# Designing an antibody Fv against a DUF4314 domain

A tyrosine in a loop, surrounded by antibody side chains, was the most distinctive residue of the site studied here. It belonged to the target, a DUF4314 domain-containing protein from Bacillota, and the binder was an antibody Fv made of VH and VL chains.

Target sequence: MNLNIERIKEKYPVGTRIKLKYMDDDYAVPSGTCGAVDFVDDEGQIHMLWDNGRTLALIDGLDDFEIIDIEKGIKI

Starting design: VH: EVTLKESGPALVKPTQTLTLTCTFSGFSLNTLRTSVGWIRQPPGKALEWLANIYSGNGKFYNPSLKNRLTISKDTSKNQVVLTMTNMDPVDTATYYCARLVSDLIDVWGQGTMVTVSS VL: DIQMTQSPSSLSASVGDRVTITCLASEDIDNNLAWYQQKPGKAPKLLIYAASKLESGVPSRFSGSGSGTDYTLTISSLQPEDFATYYCQQNYKRPFTFGGGTKVEIK

In silico complex, binder last:
Amino acid sequence: MNLNIERIKEKYPVGTRIKLKYMDDDYAVPSGTCGAVDFVDDEGQIHMLWDNGRTLALIDGLDDFEIIDIEKGIKI
Amino acid sequence: EVTLKESGPALVKPTQTLTLTCTFSGFSLNTLRTSVGWIRQPPGKALEWLANIYSGNGKFYNPSLKNRLTISKDTSKNQVVLTMTNMDPVDTATYYCARLVSDLIDVWGQGTMVTVSS
Amino acid sequence: DIQMTQSPSSLSASVGDRVTITCLASEDIDNNLAWYQQKPGKAPKLLIYAASKLESGVPSRFSGSGSGTDYTLTISSLQPEDFATYYCQQNYKRPFTFGGGTKVEIK
């Protein structure tokens, strides 16, 4: 297993809440769309369950997105 | 040049399991947001997406097929395999494999006709 | 599931005619729509992606337009090689779904 991919799987476990900031793709999910990580595959692609029903994957280090931390209402 | 070619049986009896192999060349599944998928077309009818698979084993299936489908890959052979269980005459169709980039089907194989008959 | 309704189901036209085919999605697909051409016994061929973008190598007489739920494929001057069946397809969300097709025949 690639150590970089293992690091991605650890950073983005199933259910992690994500907000998309920017994706350079003709079929990009709209900026600002939120979703949850479905799983990280063995090539490090982050497959998503976007709240709008889309599933297009994220690429860490290419797509611009942020983890949304809503635990106990504390901002991080 | 990107090509995909389907192989498998032309005739399957009802209740049998269909196994189709897609052999592709001219691209790698490791390419950004690239997958290989399967689409079928019953004679004279509309196209139906079945499944697709990414190099990292991200797998997606048409929910209408009620767990009859399994998709797998052999990256070393540039192959993707689809199995479909419990075949029925209504499953008679041409089966295509195709490349998807960002969920766009951009290159199709030639297709293979599968007839399900007693 | 997103249903794609194509019209007409068939049409007859002469070489040189302007042909318009429509595709209605059951919900907003945000221009995530492709058009395919299929000739008898052949696999579909991509013509238009992202509703309006012309695939490389496709003649400029083909164009796509529309937004939201309503999309159109236009062939500005029909050529003999354009007699085929045309399909729209949404790639907005799974399951990816196709229209029923429009058969374009020689008048």
């Amino acid at each position: 297993m690639n150590l970089n991919i293992e690091r991605i799987k650890e950073k983005y476990p199933v259910g992690t809440r994500i907000k998309l900031k920017y994706m350079d793709d003709d079929y990009a999910v709209p900026s600002g769309t939120c979703g949850a990580v479905d799983f990280v595959d063995d090539e490090g692609q982050i497959h998503m369950l976007w709240d709008n029903g889309r599933t297009l994957a994220l690429i860490d280090g290419l797509d611009d997105f942020e983890i949304i931390d809503i635990e106990k209402g504390i901002k991080i | 040049e990107v090509t995909l070619k389907e192989s498998g049986p032309a005739l399957v009896k009802p209740t049998q399991t269909l196994t189709l192999t897609c052999t592709f060349s001219g691209f790698s599944l490791n390419t950004l947001r690239t997958s290989v998928g399967w689409i079928r077309q019953p004679p004279g009818k509309a196209l139906e997406w079945l499944a697709n698979i990414y190099s990292g084993n991200g797998k997606f299936y048409n929910p209408s097929l009620k767990n009859r489908l399994t998709i797998s890959k052999d990256t070393s052979k540039n192959q993707v395999v689809l199995t479909m269980t419990n075949m029925d005459p209504v499953d008679t169709a041409t089966y295509y494999c195709a490349r998807l980039v960002s969920d766009l089907i951009d290159v199709w194989g030639q297709g293979t006709m599968v007839t399900v008959s007693s | 599931d997103i249903q794609m309704t194509q019209s007409p189901s068939s049409l007859s036209a002469s070489v040189g005619d302007r042909v318009t085919i429509t595709c209605l999605a059951s919900e907003d697909i945000d221009n995530n729509l492709a058009w395919y051409q299929q000739k008898p016994g052949k696999a579909p061929k991509l013509l238009i992606y992202a509703a309006s973008k012309l695939e490389s190598g496709v003649p400029s007489r083909f164009s796509g337009s529309g937004s939201g739920t309503d999309y159109t494929l236009t062939i500005s001057s029909l050529q003999p090689e354009d007699f085929a069946t045309y399909y729209c397809q949404q790639n907005y969300k799974r399951p990816f779904t196709f229209g029923g097709g429009t058969k374009v025949e020689i008048k």

Residues are numbered sequentially along each chain, not by an antibody convention. All structures and verdicts below came from computation, and no affinity was measured.

In the starting model, that tyrosine, target Tyr27, lay among VH Leu104 and VL Asn32, Tyr49, Ala50 and Asn91. VH Arg33 paired with target Asp25 and Asp63, while CDR-H2 met target His47 on a strand and Asp42 in a loop. Each trial was made from, and compared with, the best design so far, called the working design.

## Trial 1: VH D103E

VH D103E was predicted to be harmless, though no improvement, and was not kept. In CDR-H3, Asp103 had only grazed target Leu56. The longer glutamate rested against it and hydrogen-bonded to target Thr55, but these added contacts brought no net gain.

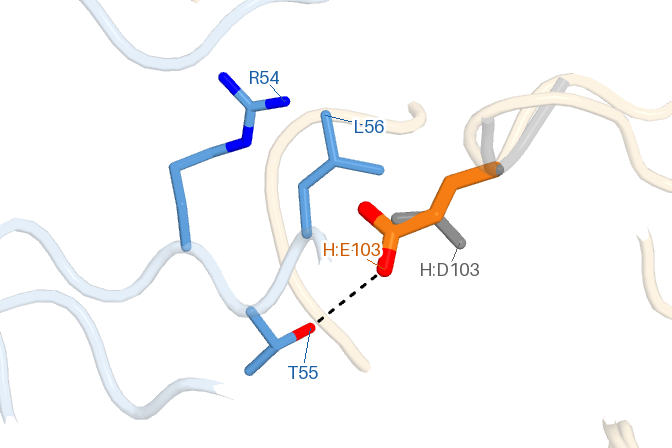
VH D103E beside target Arg54, Thr55 and Leu56, with the old side chain gray, the new one orange and target residues blue. Dashes in these pictures mark polar contacts in a single prediction; a bond that most other predictions lack is treated as absent in the text.

## Trial 2: VH Y54Q

With VH Y54Q, the Fv was about as likely to bind, by the model, and the working design stood. This CDR-H2 position traded ring packing against target His47 for a hydrogen bond to it, while nearby CDR-H1 contacts shifted. Histidine is both aromatic and polar, which may explain why either partner served.

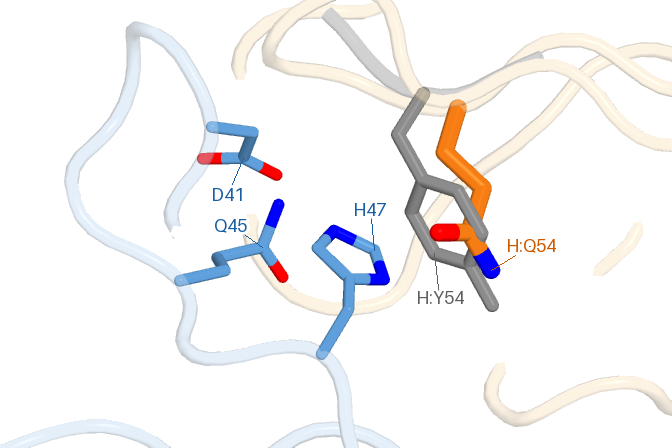
VH Y54Q with target Asp41, Gln45 and His47.

## Trial 3: VH R33S + VL Y92F

VH R33S + VL Y92F was predicted to be very harmful and was discarded. Arg33, in CDR-H1, had formed salt bridges with target Asp25 and Asp63, packed against Met23 and Leu56, and hydrogen-bonded to the Ala57 backbone. VL Tyr92, in CDR-L3, had lain against target Arg54.

The variant could not be placed reliably. Serine lacks arginine's reach and charge, whereas phenylalanine preserves a ring, so R33S was the likelier cause.

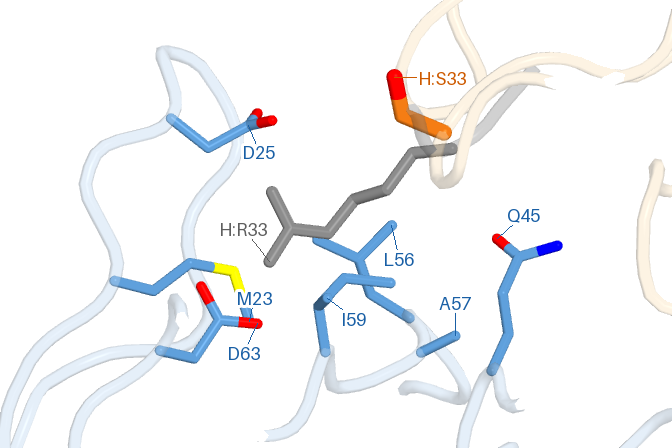
VH R33S laid onto the earlier design's pose, near target Met23, Asp25, Leu56, Ala57 and Asp63.

## Trial 4: VH Y54W + VH S102T + VL Y49H

The combination VH Y54W + VH S102T + VL Y49H was predicted to be harmless but did not replace the working design. The broader VH Trp54 covered target Gln45 and Ala57 as well as His47. In CDR-H3, Thr102 preserved serine's hydrogen bond to target Asp25 and added packing there and on Leu56. VL His49, in the framework, stayed against target Tyr27 and hydrogen-bonded to Asp26. Each replacement apparently did its predecessor's job.

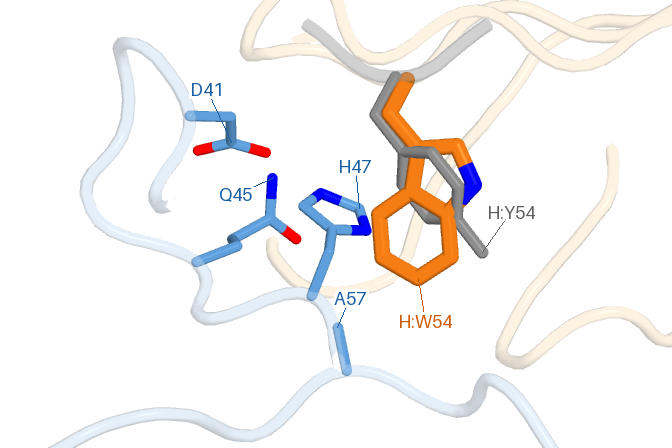
VH Y54W with target Asp41, Gln45, His47 and Ala57.

## Trial 5: VH G56R + VL Y92D

VH G56R + VL Y92D left the Fv far less likely to bind, by the model, and was dropped. Gly56 in CDR-H2 had made a backbone-to-backbone hydrogen bond with target Asp42, a close approach that a side chain might obstruct. Aspartate at VL 92 also removed the ring lying against target Arg54. With no dependable pose, neither edit could be singled out.

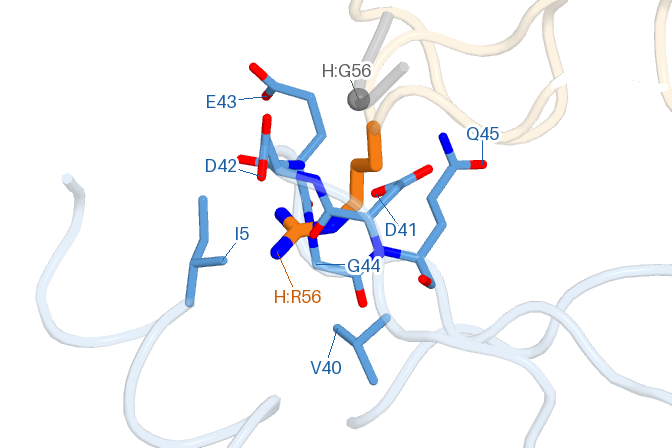
VH G56R laid onto the earlier design's pose, beside target Asp41, Asp42 and Glu43.

## Trial 6: VH G56I + G58A + S102Y

VH G56I + G58A + S102Y was predicted to be severely harmful and was rejected. All the edits enlarged small residues: Gly56 by target Asp42, Gly58 at the edge of target Phe39, Asp41 and His47, and Ser102 by target Asp25. Crowding was plausible, but no trustworthy structure emerged to locate it.

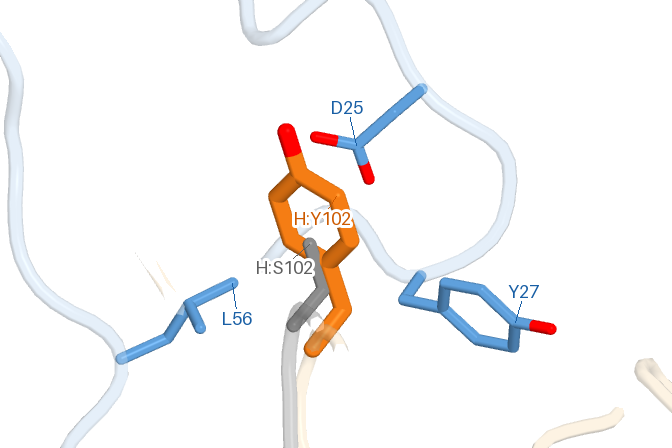
VH S102Y with target Asp25, Tyr27 and Leu56.

## Trial 7: VH S102E

On its own, VH S102E made binding much less likely, by the model, so serine stayed. Its hydroxyl had hydrogen-bonded to target Asp25. Although the variant's pose was uncertain, a longer, negatively charged side chain would probably both crowd and repel that aspartate.

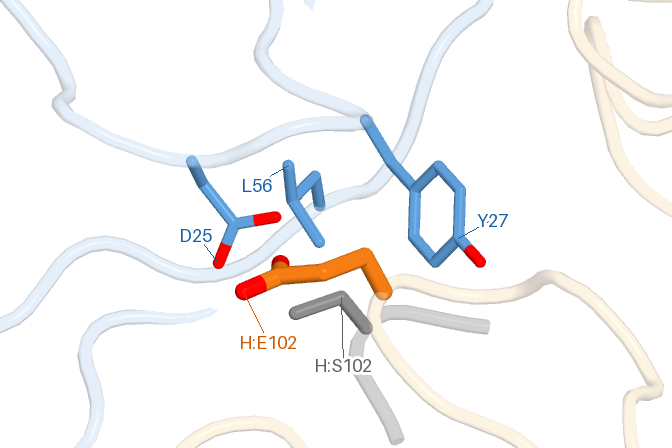
VH S102E with target Asp25, Tyr27 and Leu56.

## Trial 8: VH N30Y + VH G56H + VL N32E

Together, VH N30Y + VH G56H + VL N32E were predicted to be very harmful, and none was kept. VH Asn30 had only brushed target Glu43, and VL Asn32 had rested on target Tyr27. The new contacts could not be assigned. Another loss of VH Gly56 cast suspicion on its backbone contact, although adding an acid near an acid-rich site might also have hurt.

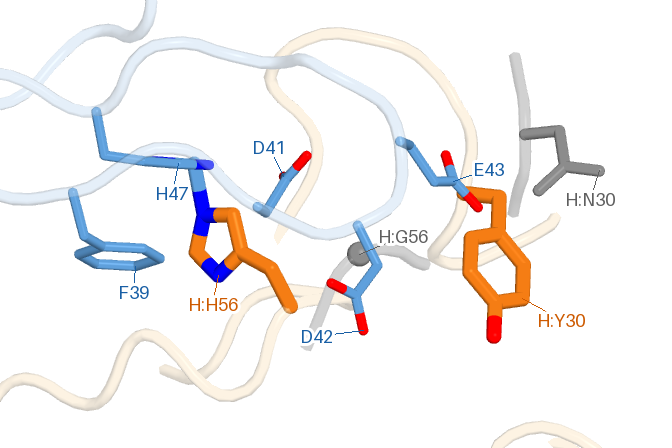
VH G56H and N30Y with target Phe39, Asp41, Asp42, Glu43 and His47.

## Trial 9: VL N32Q

VL N32Q was predicted to be neutral and was not carried forward. In CDR-L1, glutamine maintained asparagine's contact with target Tyr27 and also reached Arg54. Elsewhere, VH Phe60 gained packing against target Phe39. There was evidently room for a longer side chain, but reach alone did not pay.

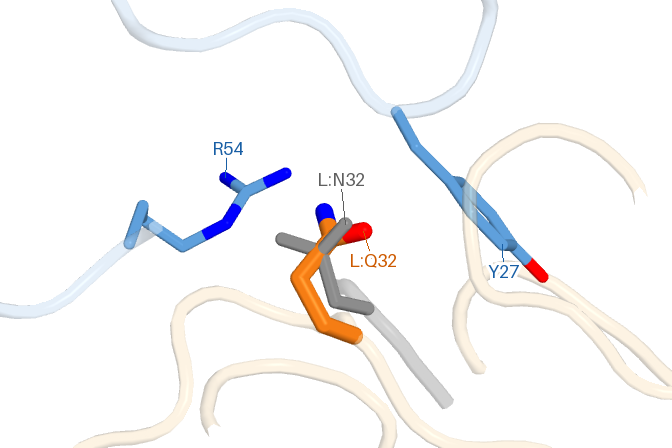
VL N32Q with target Tyr27 and Arg54.

## Trial 10: VH R33M + VL N91Y

After VH R33M + VL N91Y, the Fv was far less likely to bind, by the model, and the working design was unchanged. No convincing pose was found. Methionine offers much of arginine's length but cannot form salt bridges with target Asp25 and Asp63. Tyrosine might equally have been too large where VL Asn91, in CDR-L3, had fitted against target Tyr27.

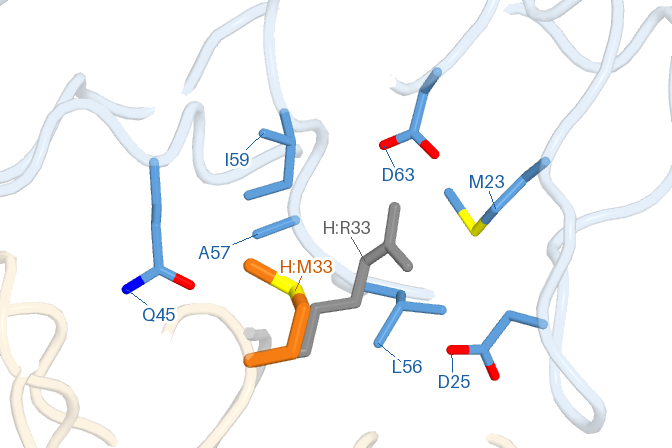
VH R33M laid onto the earlier design's pose, near target Met23, Asp25, Leu56 and Asp63.

## Trial 11: VH S55Y + G58A + S102G

VH S55Y + G58A + S102G was predicted to be harmful and was set aside. Marginal CDR-H2 contacts became closer, with Tyr55 against target Glu43 and Ala58 against target Phe39 and His47. However, VH Gly102 gave up the hydrogen bond to target Asp25, and target Tyr27 lost its hydrogen bond to VL Ala50 and its packing with VL Asn91. Those losses may have outweighed the gains.

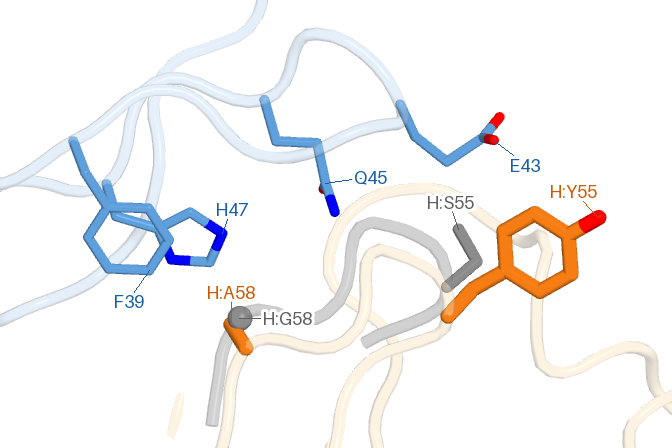
VH G58A and S55Y with target Phe39, Glu43, Gln45 and His47.

## Trial 12: VH N30S + VH L32H + VL Y92F

VH N30S + VH L32H + VL Y92F was predicted to be helpful and became the working design. In CDR-H1, Ser30 hydrogen-bonded to target Glu43, which asparagine had scarcely reached. VH His32 kept leucine's contact with target Ile59 but not Leu62. VL Phe92 still lay against target Arg54, without the former backbone hydrogen bond.

The new bond to Glu43 offered one explanation, but no edit was isolated. The tolerance of Y92F here also pointed toward R33S as the trouble in trial 3.

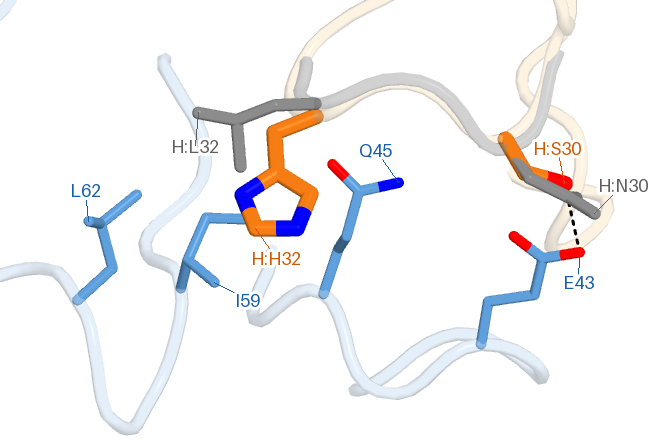
VH L32H and N30S with target Glu43, Gln45, Ile59 and Leu62.

## Trial 13: VH S55G

With VH S55G, the Fv was more likely to bind, by the model, and the edit was kept. Serine and glycine both merely skimmed target Glu43, and the only new contact was between VH Arg33 and target Ile59. The contacts therefore explained little. Glycine's backbone freedom may have let CDR-H2 settle more comfortably.

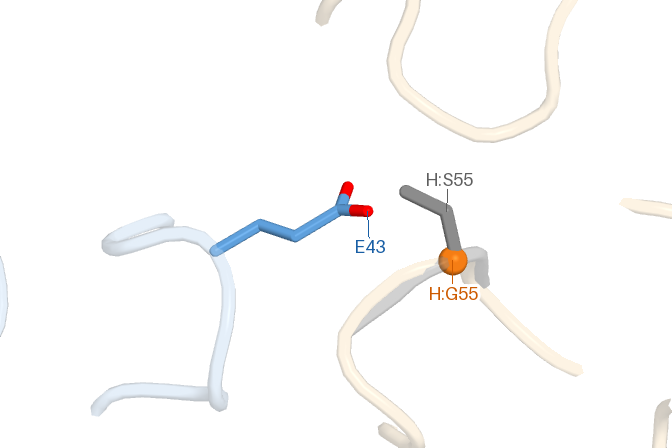
VH S55G beside target Glu43.

## Trial 14: VH S30G + G58V + D103P

VH S30G + G58V + D103P was predicted to be strongly harmful and was not adopted. Glycine removed the hydroxyl that had bonded to target Glu43. Valine added a branched side chain near target Phe39, and proline constrained CDR-H3 where it passed target Thr55 and Leu56. Any of these could have mattered, and the modelled complex was too uncertain to decide.

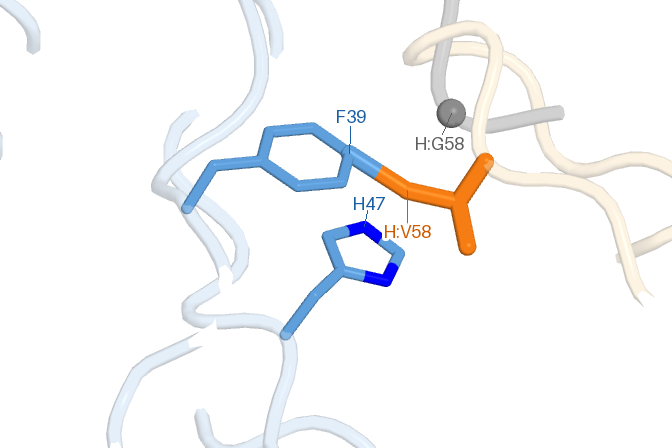
VH G58V with target Phe39 and His47.

## Trial 15: VH G58A + VL N32L

VH G58A + VL N32L made binding more likely, by the model, and both edits joined the working design. Where glycine had hardly made contact, the methyl of VH Ala58 met target Phe39 and His47. VL Leu32 retained target Tyr27 and added Arg54, while VH Ser102 gained packing against target Leu56.

Glutamine at VL 32 had reached the same partners without benefit, so leucine's nonpolar surface may have suited them better. The gain could also have come from Ala58.

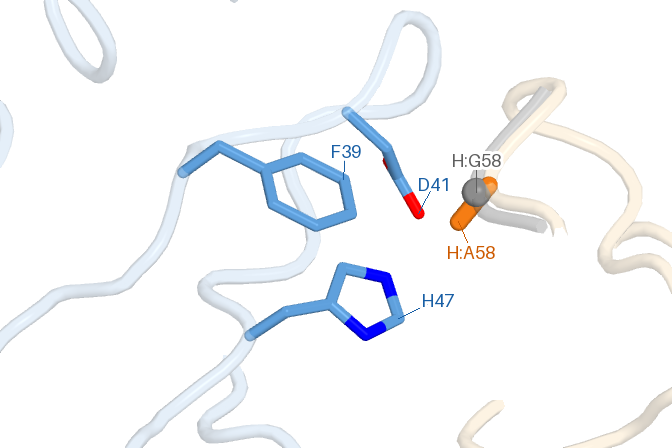
VH G58A with target Phe39, Asp41 and His47.

## Trial 16: VH G56E + VL K93R

The pair VH G56E + VL K93R was predicted to be harmful and was discarded. The backbone of VH Gly56 had been bonding to target Asp42 and Glu43, whereas glutamate held no stable contact. VH Asn57 picked up target Asp41 and Asp42, but VH Ser30 lost target Glu43 and VH Ala58 lost target His47.

VL Arg93 touched target Gly53 just as lysine had. The likelier cause was thus an acidic side chain disturbing CDR-H2 beside an acidic target loop.

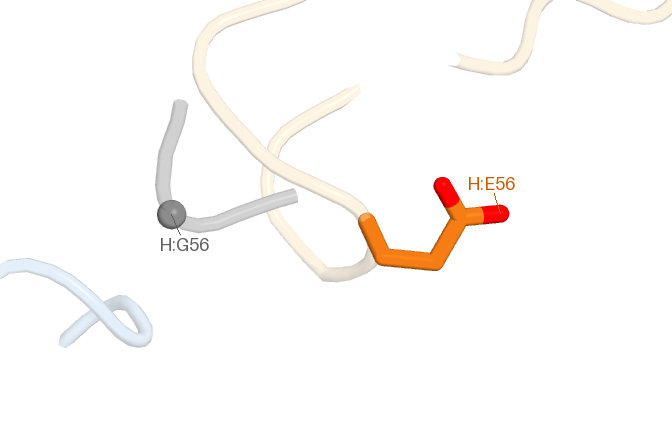
VH G56E with the old binder laid onto the new pose and no target residue close enough to draw.

## Trial 17: VH G55A + A58G

By the model, VH G55A + A58G was less likely to bind, so the working design stood. The edits effectively moved a methyl group within CDR-H2: Ala55 gained packing against target Glu43, while Gly58 lost it against target Phe39 and His47. A methyl seemed more useful beside rings than beside a charged side chain, though losing flexibility at 55 may have contributed.

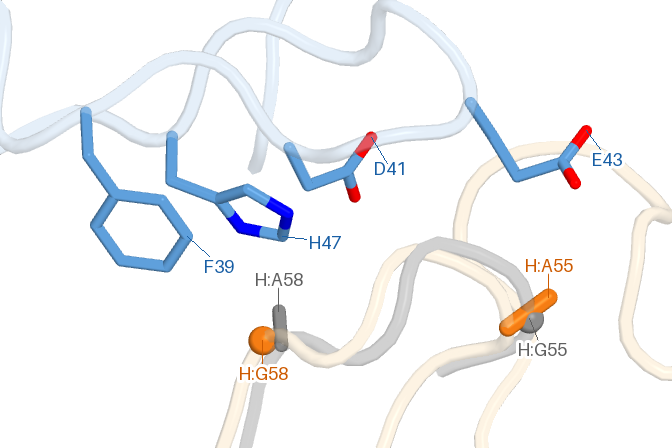
VH A58G and G55A with target Phe39, Asp41, Glu43 and His47.

## Trial 18: VH D103M

VH D103M was predicted to be harmless but was not retained. Methionine lay against target Thr55 and Leu56, which aspartate had only grazed, while VH Ser102 lost its own contact with Leu56. As in trial 1, more contact from this position brought no advantage.

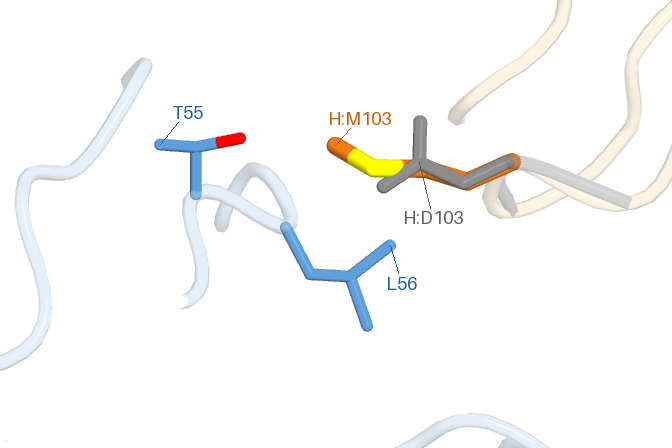
VH D103M with target Thr55 and Leu56.

## The final design and what the target wants

The best design came from trial 15 and carried VH N30S + L32H + S55G + G58A with VL N32L + Y92F. By the model, it was far more likely to bind than the starting Fv, and its interface was confidently predicted.

Final design: VH: EVTLKESGPALVKPTQTLTLTCTFSGFSLSTHRTSVGWIRQPPGKALEWLANIYGGNAKFYNPSLKNRLTISKDTSKNQVVLTMTNMDPVDTATYYCARLVSDLIDVWGQGTMVTVSS VL: DIQMTQSPSSLSASVGDRVTITCLASEDIDNLLAWYQQKPGKAPKLLIYAASKLESGVPSRFSGSGSGTDYTLTISSLQPEDFATYYCQQNFKRPFTFGGGTKVEIK

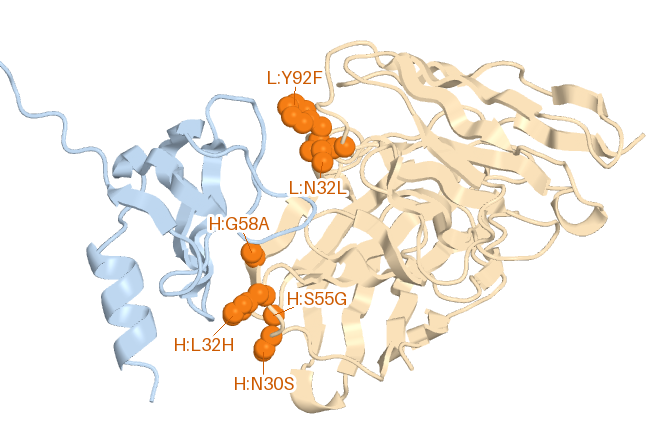
The whole final complex, with the target pale blue, the binder pale orange and side chains that differ from the start as orange spheres.

The predictions favored arginine at VH 33 to pair with target Asp25 and Asp63, and a small hydroxyl side chain, serine or threonine, at VH 102 to bond to Asp25. They favored keeping target Tyr27 enclosed by VH Leu104 and VL residues 32, 49, 50 and 91, with leucine at VL 32 and an aromatic ring at VL 92 covering target Arg54.

Beside target Asp42 and Glu43, the preferred arrangement was glycine at VH 55 and 56, with serine at VH 30. Target Phe39 and His47 were suited by alanine at VH 58 alongside VH Phe60. Among the retained edits, only S55G showed its benefit alone. VH 54 tolerated glutamine or tryptophan, and VH 103 glutamate or methionine.

The clearest thing to avoid was glutamate at VH 102. On the evidence of combined edits, the predictions also disfavored removing the charge at VH 33, adding a side chain at VH 56, and forcing bulk or rigidity into the closely fitted loops.